How does a small protein grip a surface that mixes oily side chains with polar ones? The site here, on an N-acetyltransferase from Corynebacterium, spans a helix, neighboring strands and their loops. Leucine, isoleucine, phenylalanine and alanine lie among charged groups and backbone atoms that can form hydrogen bonds. A binder has to cover the greasy parts while leaving the polar ones with partners, whether its own atoms or water.

The target sequence is: MTMLIRLALASDAPALARIRNWAAEESTALFDNTPVTVANRTRWLAEEPVVFVADVDGEVIGYASYGPFRVLTGYRHTVENSVYVLPGNQGAGIGTGLLQTLIAHAEANPDVHRMVVWIESTNEASLALHRRHGFEEKGRLTEVGYKCGRWLDVTILERAC

The starting design, a 63-residue minibinder, is: MERRRYRFRDGDDVYELILVRTGEDYWFLAIRRIRGDDARLVLTAMVREDENGKLRIFQIRRH

Backbone model:
């Protein structure tokens, strides 16, 4: 089994759509129930976002990305990240490789000052992953999401870059 | 994460090579150009060591 962490390519659009749609339809990792098309992800990749994929034996099974935290220009040096790993693969160091590489990119990028992440508060694996990589909890928003028939809290973490 | 920085001067510019180990067999590579307090990302790449110990640089991006 060979894992490669690499930048996303335009040809990864089908895999990125599949992973995001899994997160949207089958988990609380993404508070959006609306699936996206391959064409949607193709357009996203054409904007040249910072996206790394985990390629395991030729199959993309996870990704991490960062982009603008908010649109107002005063926030332009703060980025927000997401990390997704398909089920059955979450114990093999894939999330670690993705997040470490994403952080390394952000730390080298002089336009990035801070990185923020929003994690559904019962997602202990993601919380632990981010804490191990220098993220500190800064707040918890109570019942701001609704998904899977229940109200969901969000934990906010940040780190310097 | 294990990281190394290496700097070179070229006139008024300082170039900084940053290499960060992000997995057992791979690294993230960046080159920045520094002029006074201003820094710009010049290049990023991934680096991978194959089974024979040979280093491969890939996904080179100019910025």
């Amino acid at each position: 089994m060979t894992m490669l962490i690499r930048l996303a390519l335009a040809s990864d659009a089908p895999a990125l759509a599949r992973i995001r749609n899994w997160a949207a339809e089958e988990s609380t990792a993404l508070f959006d129930n609306t699936p996206v098309t391959v064409a949607n992800r193709t357009r996203w990749l054409a904007e040249e976002p910072v996206v790394f994929v985990a390629d395991v034996d030729g199959e993309v099974i996870g990704y991490a990305s960062y982009g603008p935290f908010r649109v107002l220009t005063g926030y332009r040096h703060t980025v927000e990240n997401s990390v997704y790993v398909l089920p059955g693969n979450q114990g093999a160091g894939i999330g670690t490789g993705l997040l470490q590489t994403l952080i390394a990119h952000a730390e080298a990028n002089p336009d990035v000052h801070r990185m923020v992440v929003w994690i559904e508060s019962t997602n202990e694996a993601s919380l632990a992953l981010h804490r191990r990589h220098g993220f500190e909890e800064k707040g918890r928003l109570t019942e701001v999401g609704y998904k899977c028939g229940r109200w969901l809290d969000v934990t906010i973490l940040e780190r310097a870059c | 994460m294990e990281r190394r920085r290496y700097r070179f001067r070229d006139g008024d510019d300082v170039y900084e090579l940053i290499l960060v180990r992000t997995g057992e067999d791979y690294w993230f590579l960046a080159i920045r150009r520094i002029r006074g307090d201003d820094a710009r990302l010049v290049l990023t790449a991934m680096v991978r060591e194959d089974e024979n110990g040979k280093l491969r640089i890939f996904q080179i991006r100019r910025h």

All structures and outcomes here are predictions from a structural model, and none has been verified by experiment. Every mutation is in the binder, and each mutant is built on and compared with the best design so far.

## Mutant 1: T44V

Binder T44, on the fourth strand, only grazes H105 on the target helix. What happens when it becomes valine?

Result: T44V is predicted to strengthen binding greatly, and this becomes the best design so far. V44 packs against target H105. Valine has nearly the shape of threonine, with a methyl in place of the hydroxyl, so it probably offers the histidine ring a better surface with no polar group to bury. Other contacts shift too: binder F28 reaches target F52, and binder R32 and R61 hydrogen bond to the backbone of target A108 and A8, respectively, while some packing on target M3, Q100 and A108 is lost.

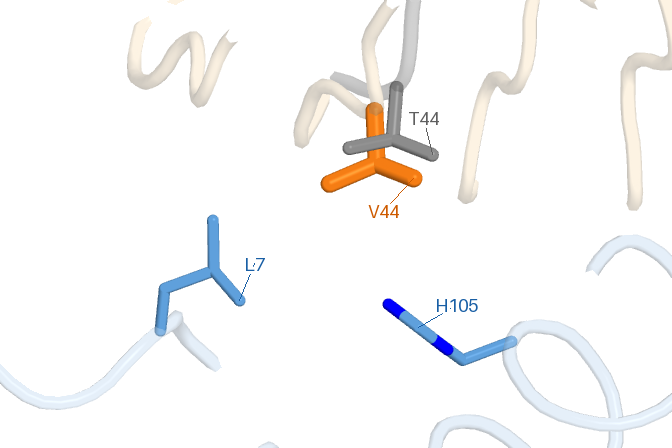
T44V near target L7 and H105, with the old side chain in gray, the new one in orange and target residues in blue. Throughout, dashed lines are the polar contacts of just the one model drawn; a bond that most other predictions lack is treated as absent in the text.

## Mutant 2: M46F/H63Y

Binder M46, also on the fourth strand, rests on target F52 and T101, while H63 at the binder's tail has no stable partner. How do phenylalanine and tyrosine fare in their places?

Result: The pair is computed to be unfavorable. F46 keeps the methionine's partners and adds target I5, R6 and L7, and Y63 hydrogen bonds to target H105. However, binder T22 loses hold of target T101 and binder V20 leaves target A104. The new contacts may come at the cost of the fit along the helix, though this mutant cannot separate the two mutations.

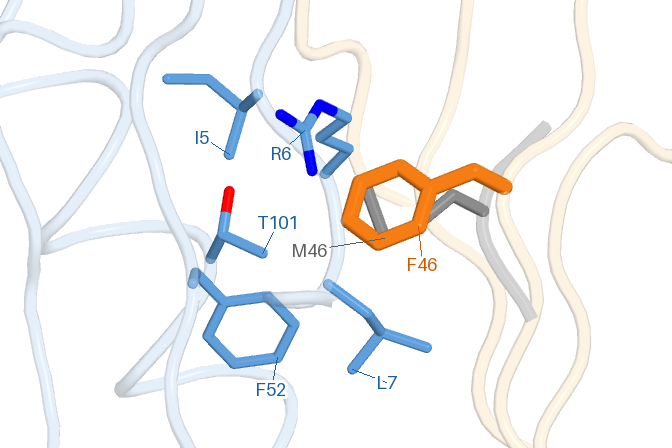
M46F with target I5, R6, L7, F52 and T101.

## Mutant 3: Y26I/A39F

Binder Y26, on the third strand, packs against target I5, and binder A39, on the fourth, against target P110. What comes of shrinking the first to isoleucine and enlarging the second to phenylalanine?

Result: This mutant ranks worse. I26 touches target L4 instead of I5, F39 still meets P110, and binder R48 slips off L4. Losing I5 may matter, or the ring at 39 may add bulk without finding a new partner. Either mutation could be responsible.

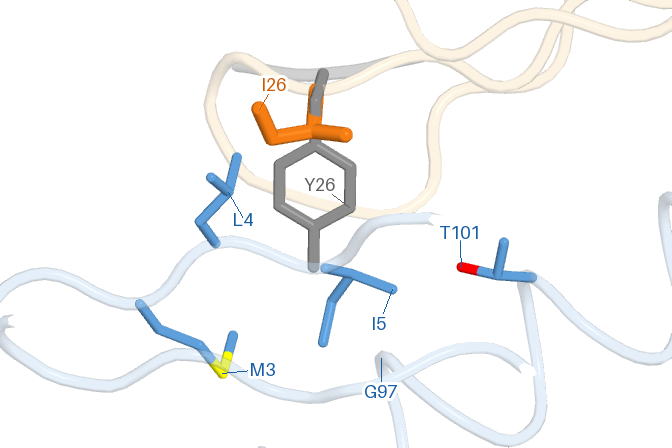
Y26I with target M3, L4, I5, G97 and T101.

## Mutant 4: M46F

What does M46F do alone, replacing the methionine that lies against target F52 and T101?

Result: It is predicted to weaken binding sharply. The ring again spreads across target I5, R6, L7, F52 and T101, and the hydrogen bond from binder T22 to target T101 again disappears. Binder R32 and R48 also lose contacts. A rigid ring probably disturbs a spot where flexible methionine can settle in, so touching more residues need not mean fitting better.

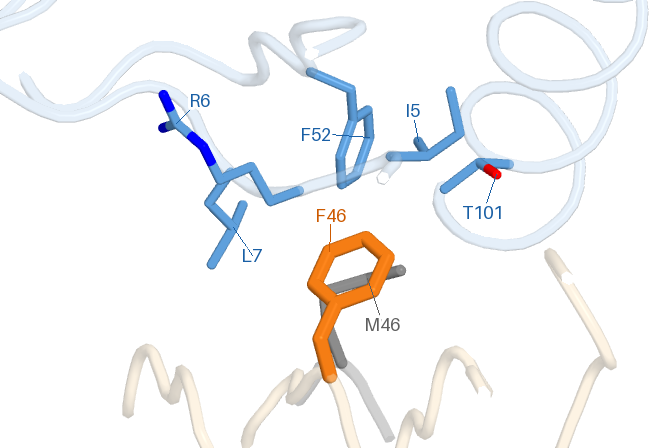
M46F as a single mutation, with target I5, R6, L7, F52 and T101.

## Mutant 5: L41M

Binder L41, on the fourth strand, brushes target H105, A108, N109 and P110, where the helix runs into a loop. How does methionine compare?

Result: L41M scores below the best design so far. M41 packs on target A108 and N109, while binder R32 loses its hydrogen bond to the A108 backbone. The longer chain might crowd that corner, but the contacts give no clear explanation.

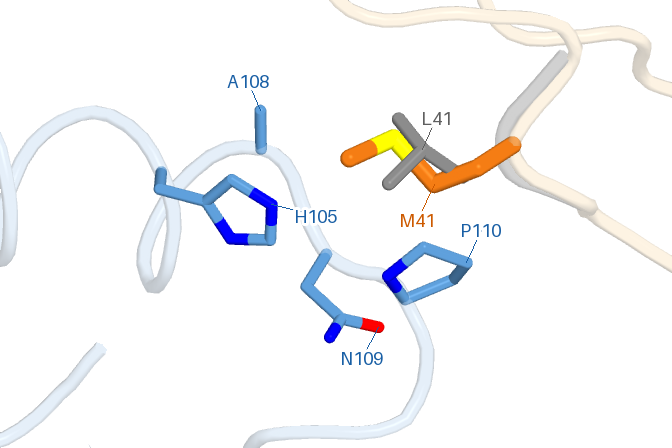
L41M with target H105, A108, N109 and P110.

## Mutant 6: Y26L/F28L

On the binder's third strand, Y26 touches target I5, and F28 lies against target F52, A104 and H105. What if both become leucine?

Result: The double mutation is predicted to be beneficial, and it joins T44V in the best design so far. Both leucines keep the partners of the rings they replace. Binder M1 gains target A104 and binder R32 gains target P110, although the binder loses T22's hydrogen bond and M46's packing at target T101. Smaller hydrophobic side chains may let the sheet sit more comfortably against the target, but neither mutation can take the credit alone.

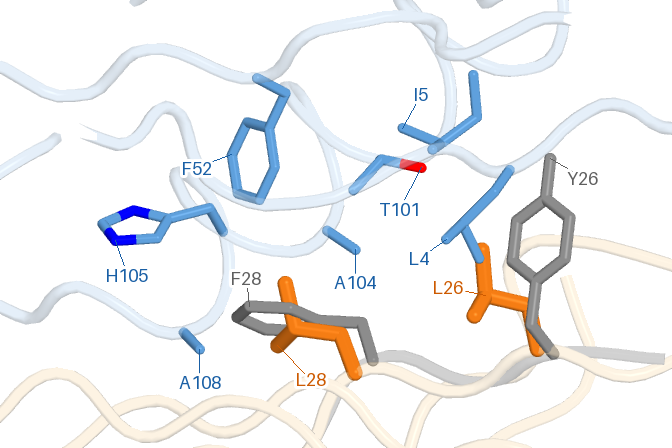
Y26L/F28L with target L4, I5, F52, T101, A104, H105 and A108.

## Mutant 7: R32A/Q59I

Binder R32, on the third strand, hydrogen bonds to the backbone of target A108 and packs on P110. Binder Q59, on the fifth, packs on target R6 and L7 and hydrogen bonds to the L7 backbone. What follows when they become alanine and isoleucine?

Result: The mutant ranks far worse, and the model cannot place it on the target with confidence, so its contacts are unknown. Neither new side chain can form a hydrogen bond, and removing polar anchors from two separate parts of the site is a plausible cause.

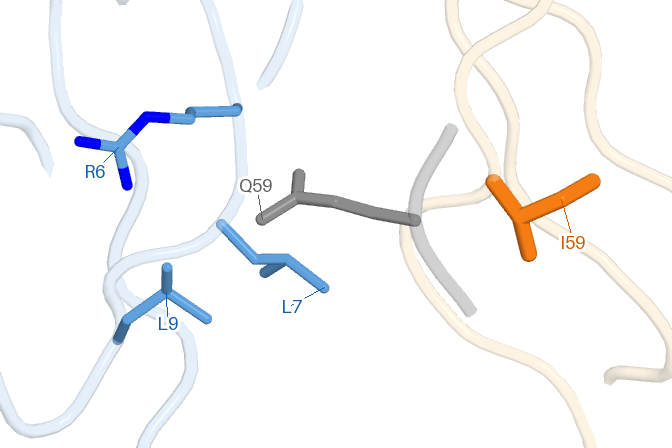
Q59I with target R6, L7 and L9.

## Mutant 8: R61K

Binder R61, on the fifth strand, leans on target L7 and hydrogen bonds to the backbone of target A8. Does it matter if lysine carries the positive charge?

Result: R61K is predicted to be neutral and is not kept. K61 hydrogen bonds to the backbone of target P49 instead, which may compensate for the arginine's contacts. Binder R32 also lets go of target A108 and P110 with no evident net cost.

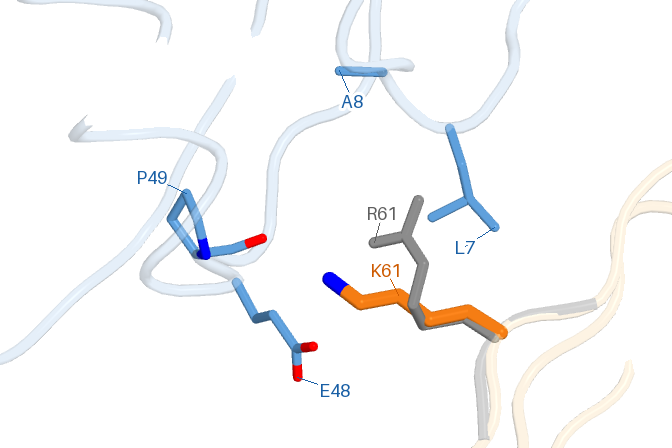
R61K with target L7, A8, E48 and P49.

## Mutant 9: L28P

Binder L28 sits against target F52, A104 and H105. What does proline do here?

Result: Binding is predicted to weaken. P28 loses these partners and only skims target T101. Binder T22 picks up contacts on the helix, but M1 and R32 lose some. Proline likely falls short of the patch that leucine and phenylalanine both reach, and its missing backbone NH may unsettle the strand.

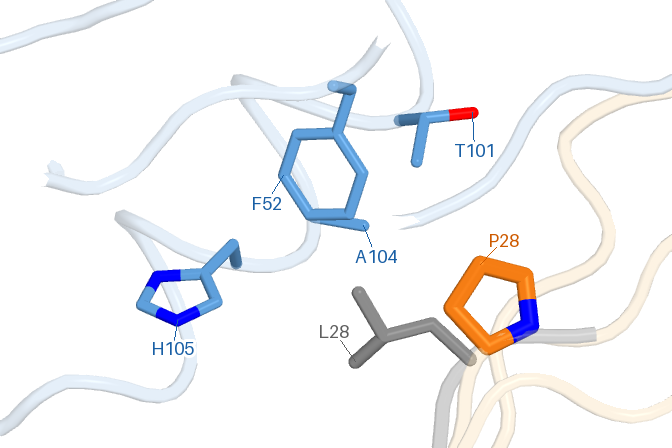
L28P with target F52, T101, A104 and H105.

## Mutant 10: R48V

Binder R48, on the fourth strand, makes only glancing contact with target L4. How does a small hydrophobic valine do instead?

Result: R48V is computed to be unfavorable. V48 has no lasting contact with the target, and binder R32 loses its contacts as well. Valine may simply be too short to reach L4.

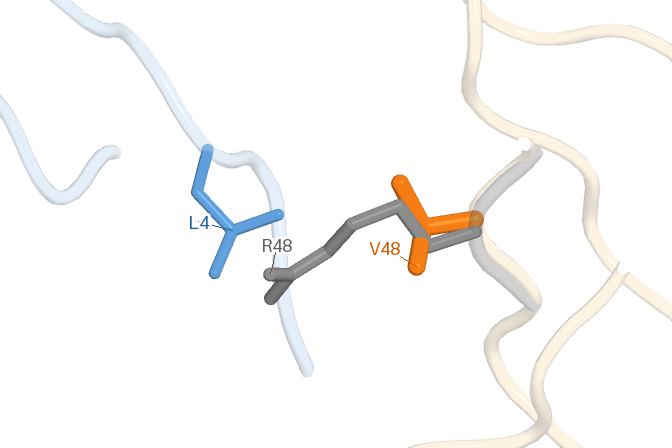
R48V with target L4.

## Mutant 11: V20E/Q59R

Binder V20, on the second strand, packs on target A104, while binder Q59 holds target R6 and L7, including the L7 backbone. What is the effect of putting charges at both positions?

Result: This mutant scores far below the best design so far. E20 still touches A104 but brings its negative charge close to target E107. R59 packs on target L7 and L9, giving up R6 and the hydrogen bond to L7. Charge repulsion and the lost bond could each contribute.

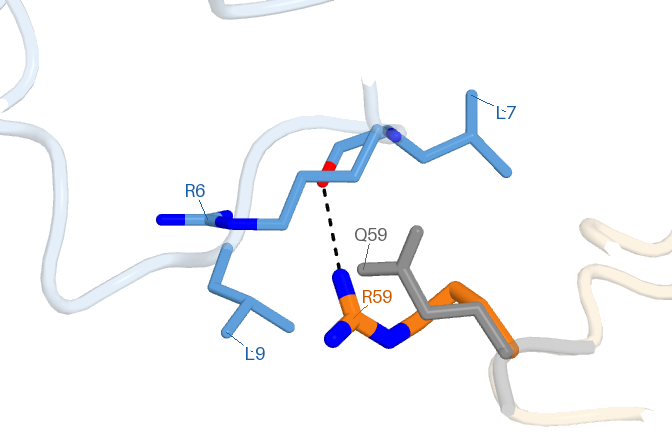
Q59R with target R6, L7 and L9.

## Mutant 12: R48L

How does leucine fare in place of binder R48, which just brushes target L4?

Result: Predicted binding is essentially unchanged, and R48 stays. L48 packs on L4, while binder R32 loses its contacts and binder R61 comes off target L7. Leucine reaches farther than valine, which may explain why it is tolerated, but the added packing brings no net gain.

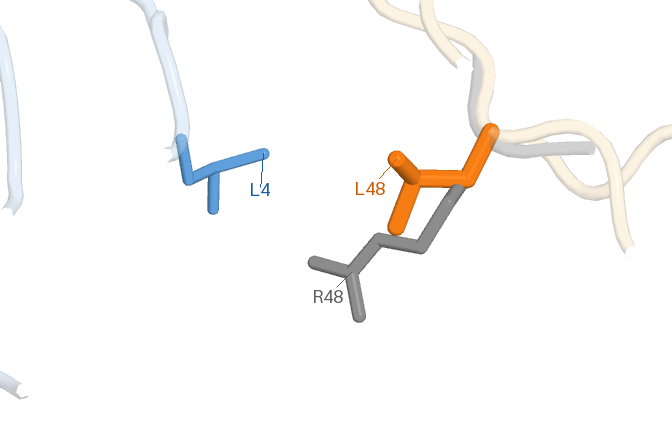
R48L with target L4.

## Mutant 13: Q59R/H63D

Binder Q59 packs on target R6 and L7 and bonds to the L7 backbone, whereas binder H63 has no regular partner. What happens with arginine at 59 and aspartate at 63?

Result: The combination is predicted to be strongly deleterious. R59 again moves to target L7 and L9, now hydrogen bonding to the A8 backbone, and binder R61 shifts from L7 and A8 to target E48 and P49. D63 lands near the like charge of target E48. Both Q59R mutants lose the L7 hydrogen bond, but both also put an acid near a target glutamate, so the causes remain entangled.

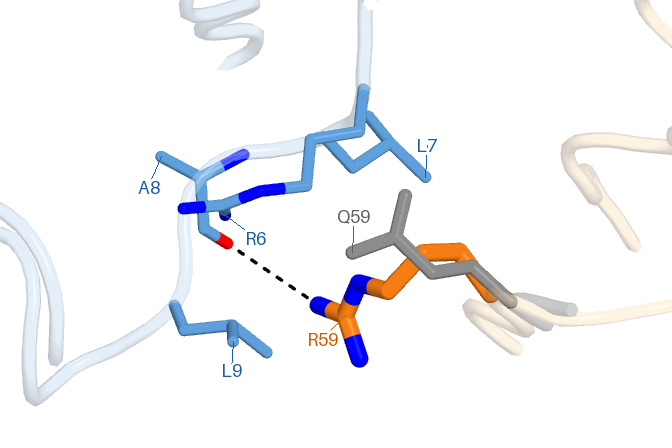
Q59R with target R6, L7, A8 and L9.

## Mutant 14: T22S

Binder T22, on the second strand, packs against target T101. What does trimming it to serine change?

Result: T22S ranks about level with the best design so far and is not carried forward. S22 keeps the packing and hydrogen bonds to T101, while binder R32 loses its bond to target A108. Either small hydroxyl side chain seems to suit this polar spot.

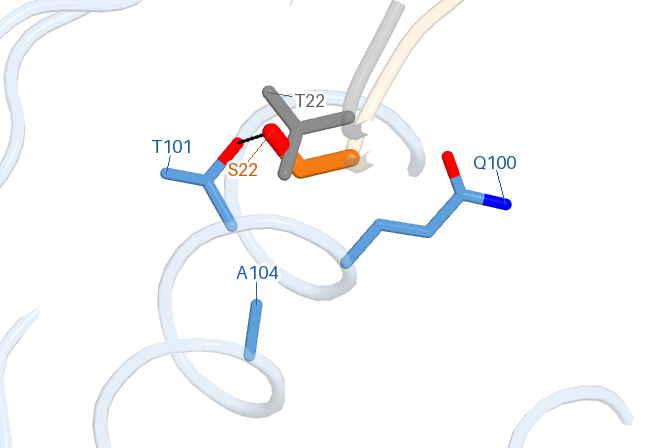
T22S with target Q100, T101 and A104.

## Mutant 15: R3K/R40Y

Binder R3, on the first strand, forms a salt bridge with target E107, and binder R40, on the fourth, lies at the fringe of target P110. How do lysine and tyrosine compare?

Result: The pair is computed to make no real difference, and neither mutation is kept. K3 retains only a faint contact with E107, Y40 hardly meets P110, and binder R32 loses its contacts. The salt bridge may be worth little, as is common when water competes for the charges, although the second mutation could mask a cost.

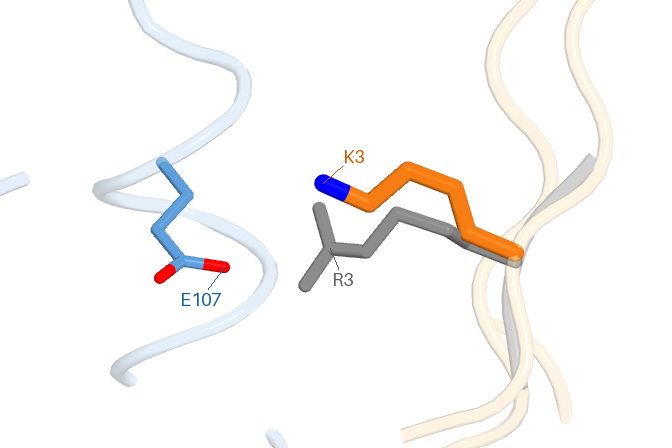
R3K with target E107.

## Mutant 16: F58Y/R61F

On the binder's fifth strand, F58 packs on target L4 and R6, and R61 touches target L7 and bonds to the A8 backbone. What about tyrosine at 58 and phenylalanine at 61?

Result: The mutant ranks worse. Y58 keeps L4 and hydrogen bonds to the backbone of target I5, but loses R6. F61 packs on L7 and has no way to donate a side-chain hydrogen bond, as arginine and lysine do. Binder M1, R32 and M46 also lose some packing. Any of these losses could matter, and the two mutations cannot be judged separately.

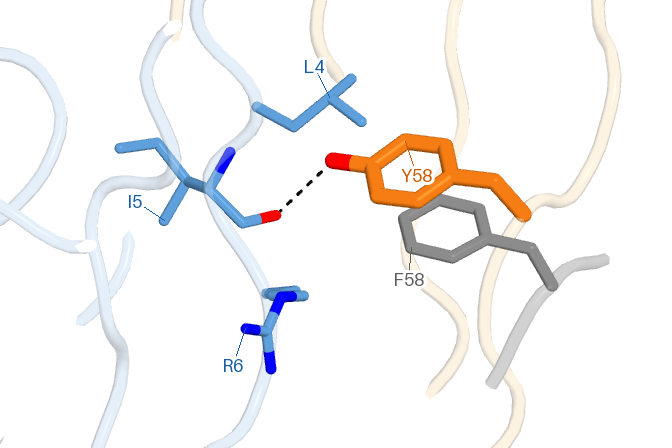
F58Y with target L4, I5 and R6.

## What this target wants

The best design overall is mutant 6, carrying Y26L/F28L/T44V. It ranks far above the starting design, and its interface is predicted with confidence.

Its sequence is: MERRRYRFRDGDDVYELILVRTGEDLWLLAIRRIRGDDARLVLVAMVREDENGKLRIFQIRRH

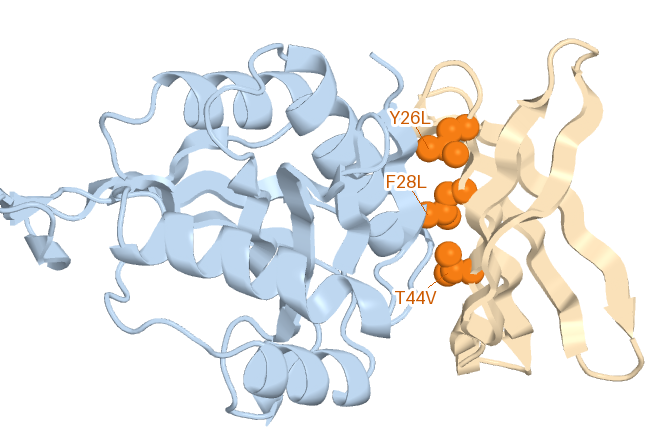
The final complex, with the target in pale blue, the binder in pale orange and the side chains that differ from the start as orange spheres.

The predictions favor a binder sheet with moderately sized hydrophobic side chains at its center. The clearest gain is valine at binder position 44, against target H105. Leucines at 26 and 28 are favored as a pair, covering target I5, F52, A104 and H105. Methionine is preferred at 46, beside target L7 and F52, and leucine at 41, near target N109. Binder V20 covers target A104, and binder F58 covers target L4 and R6.

Around this core, the predictions favor hydrogen bonds to the target's backbone. Glutamine at binder position 59 bonds to target L7, and every mutant replacing it ranks far worse, though always with a second mutation present. Position 61 accepts arginine or lysine, 22 threonine or serine, and 48 arginine or leucine. The salt bridge from binder R3 and the hydrogen bond from binder R32 look less important, since mutants without them can rank about the same.

The predictions argue against phenylalanine at binder position 46, proline at 28, methionine at 41 and valine at 48. More tentatively, they disfavor acidic side chains near target E48 and E107.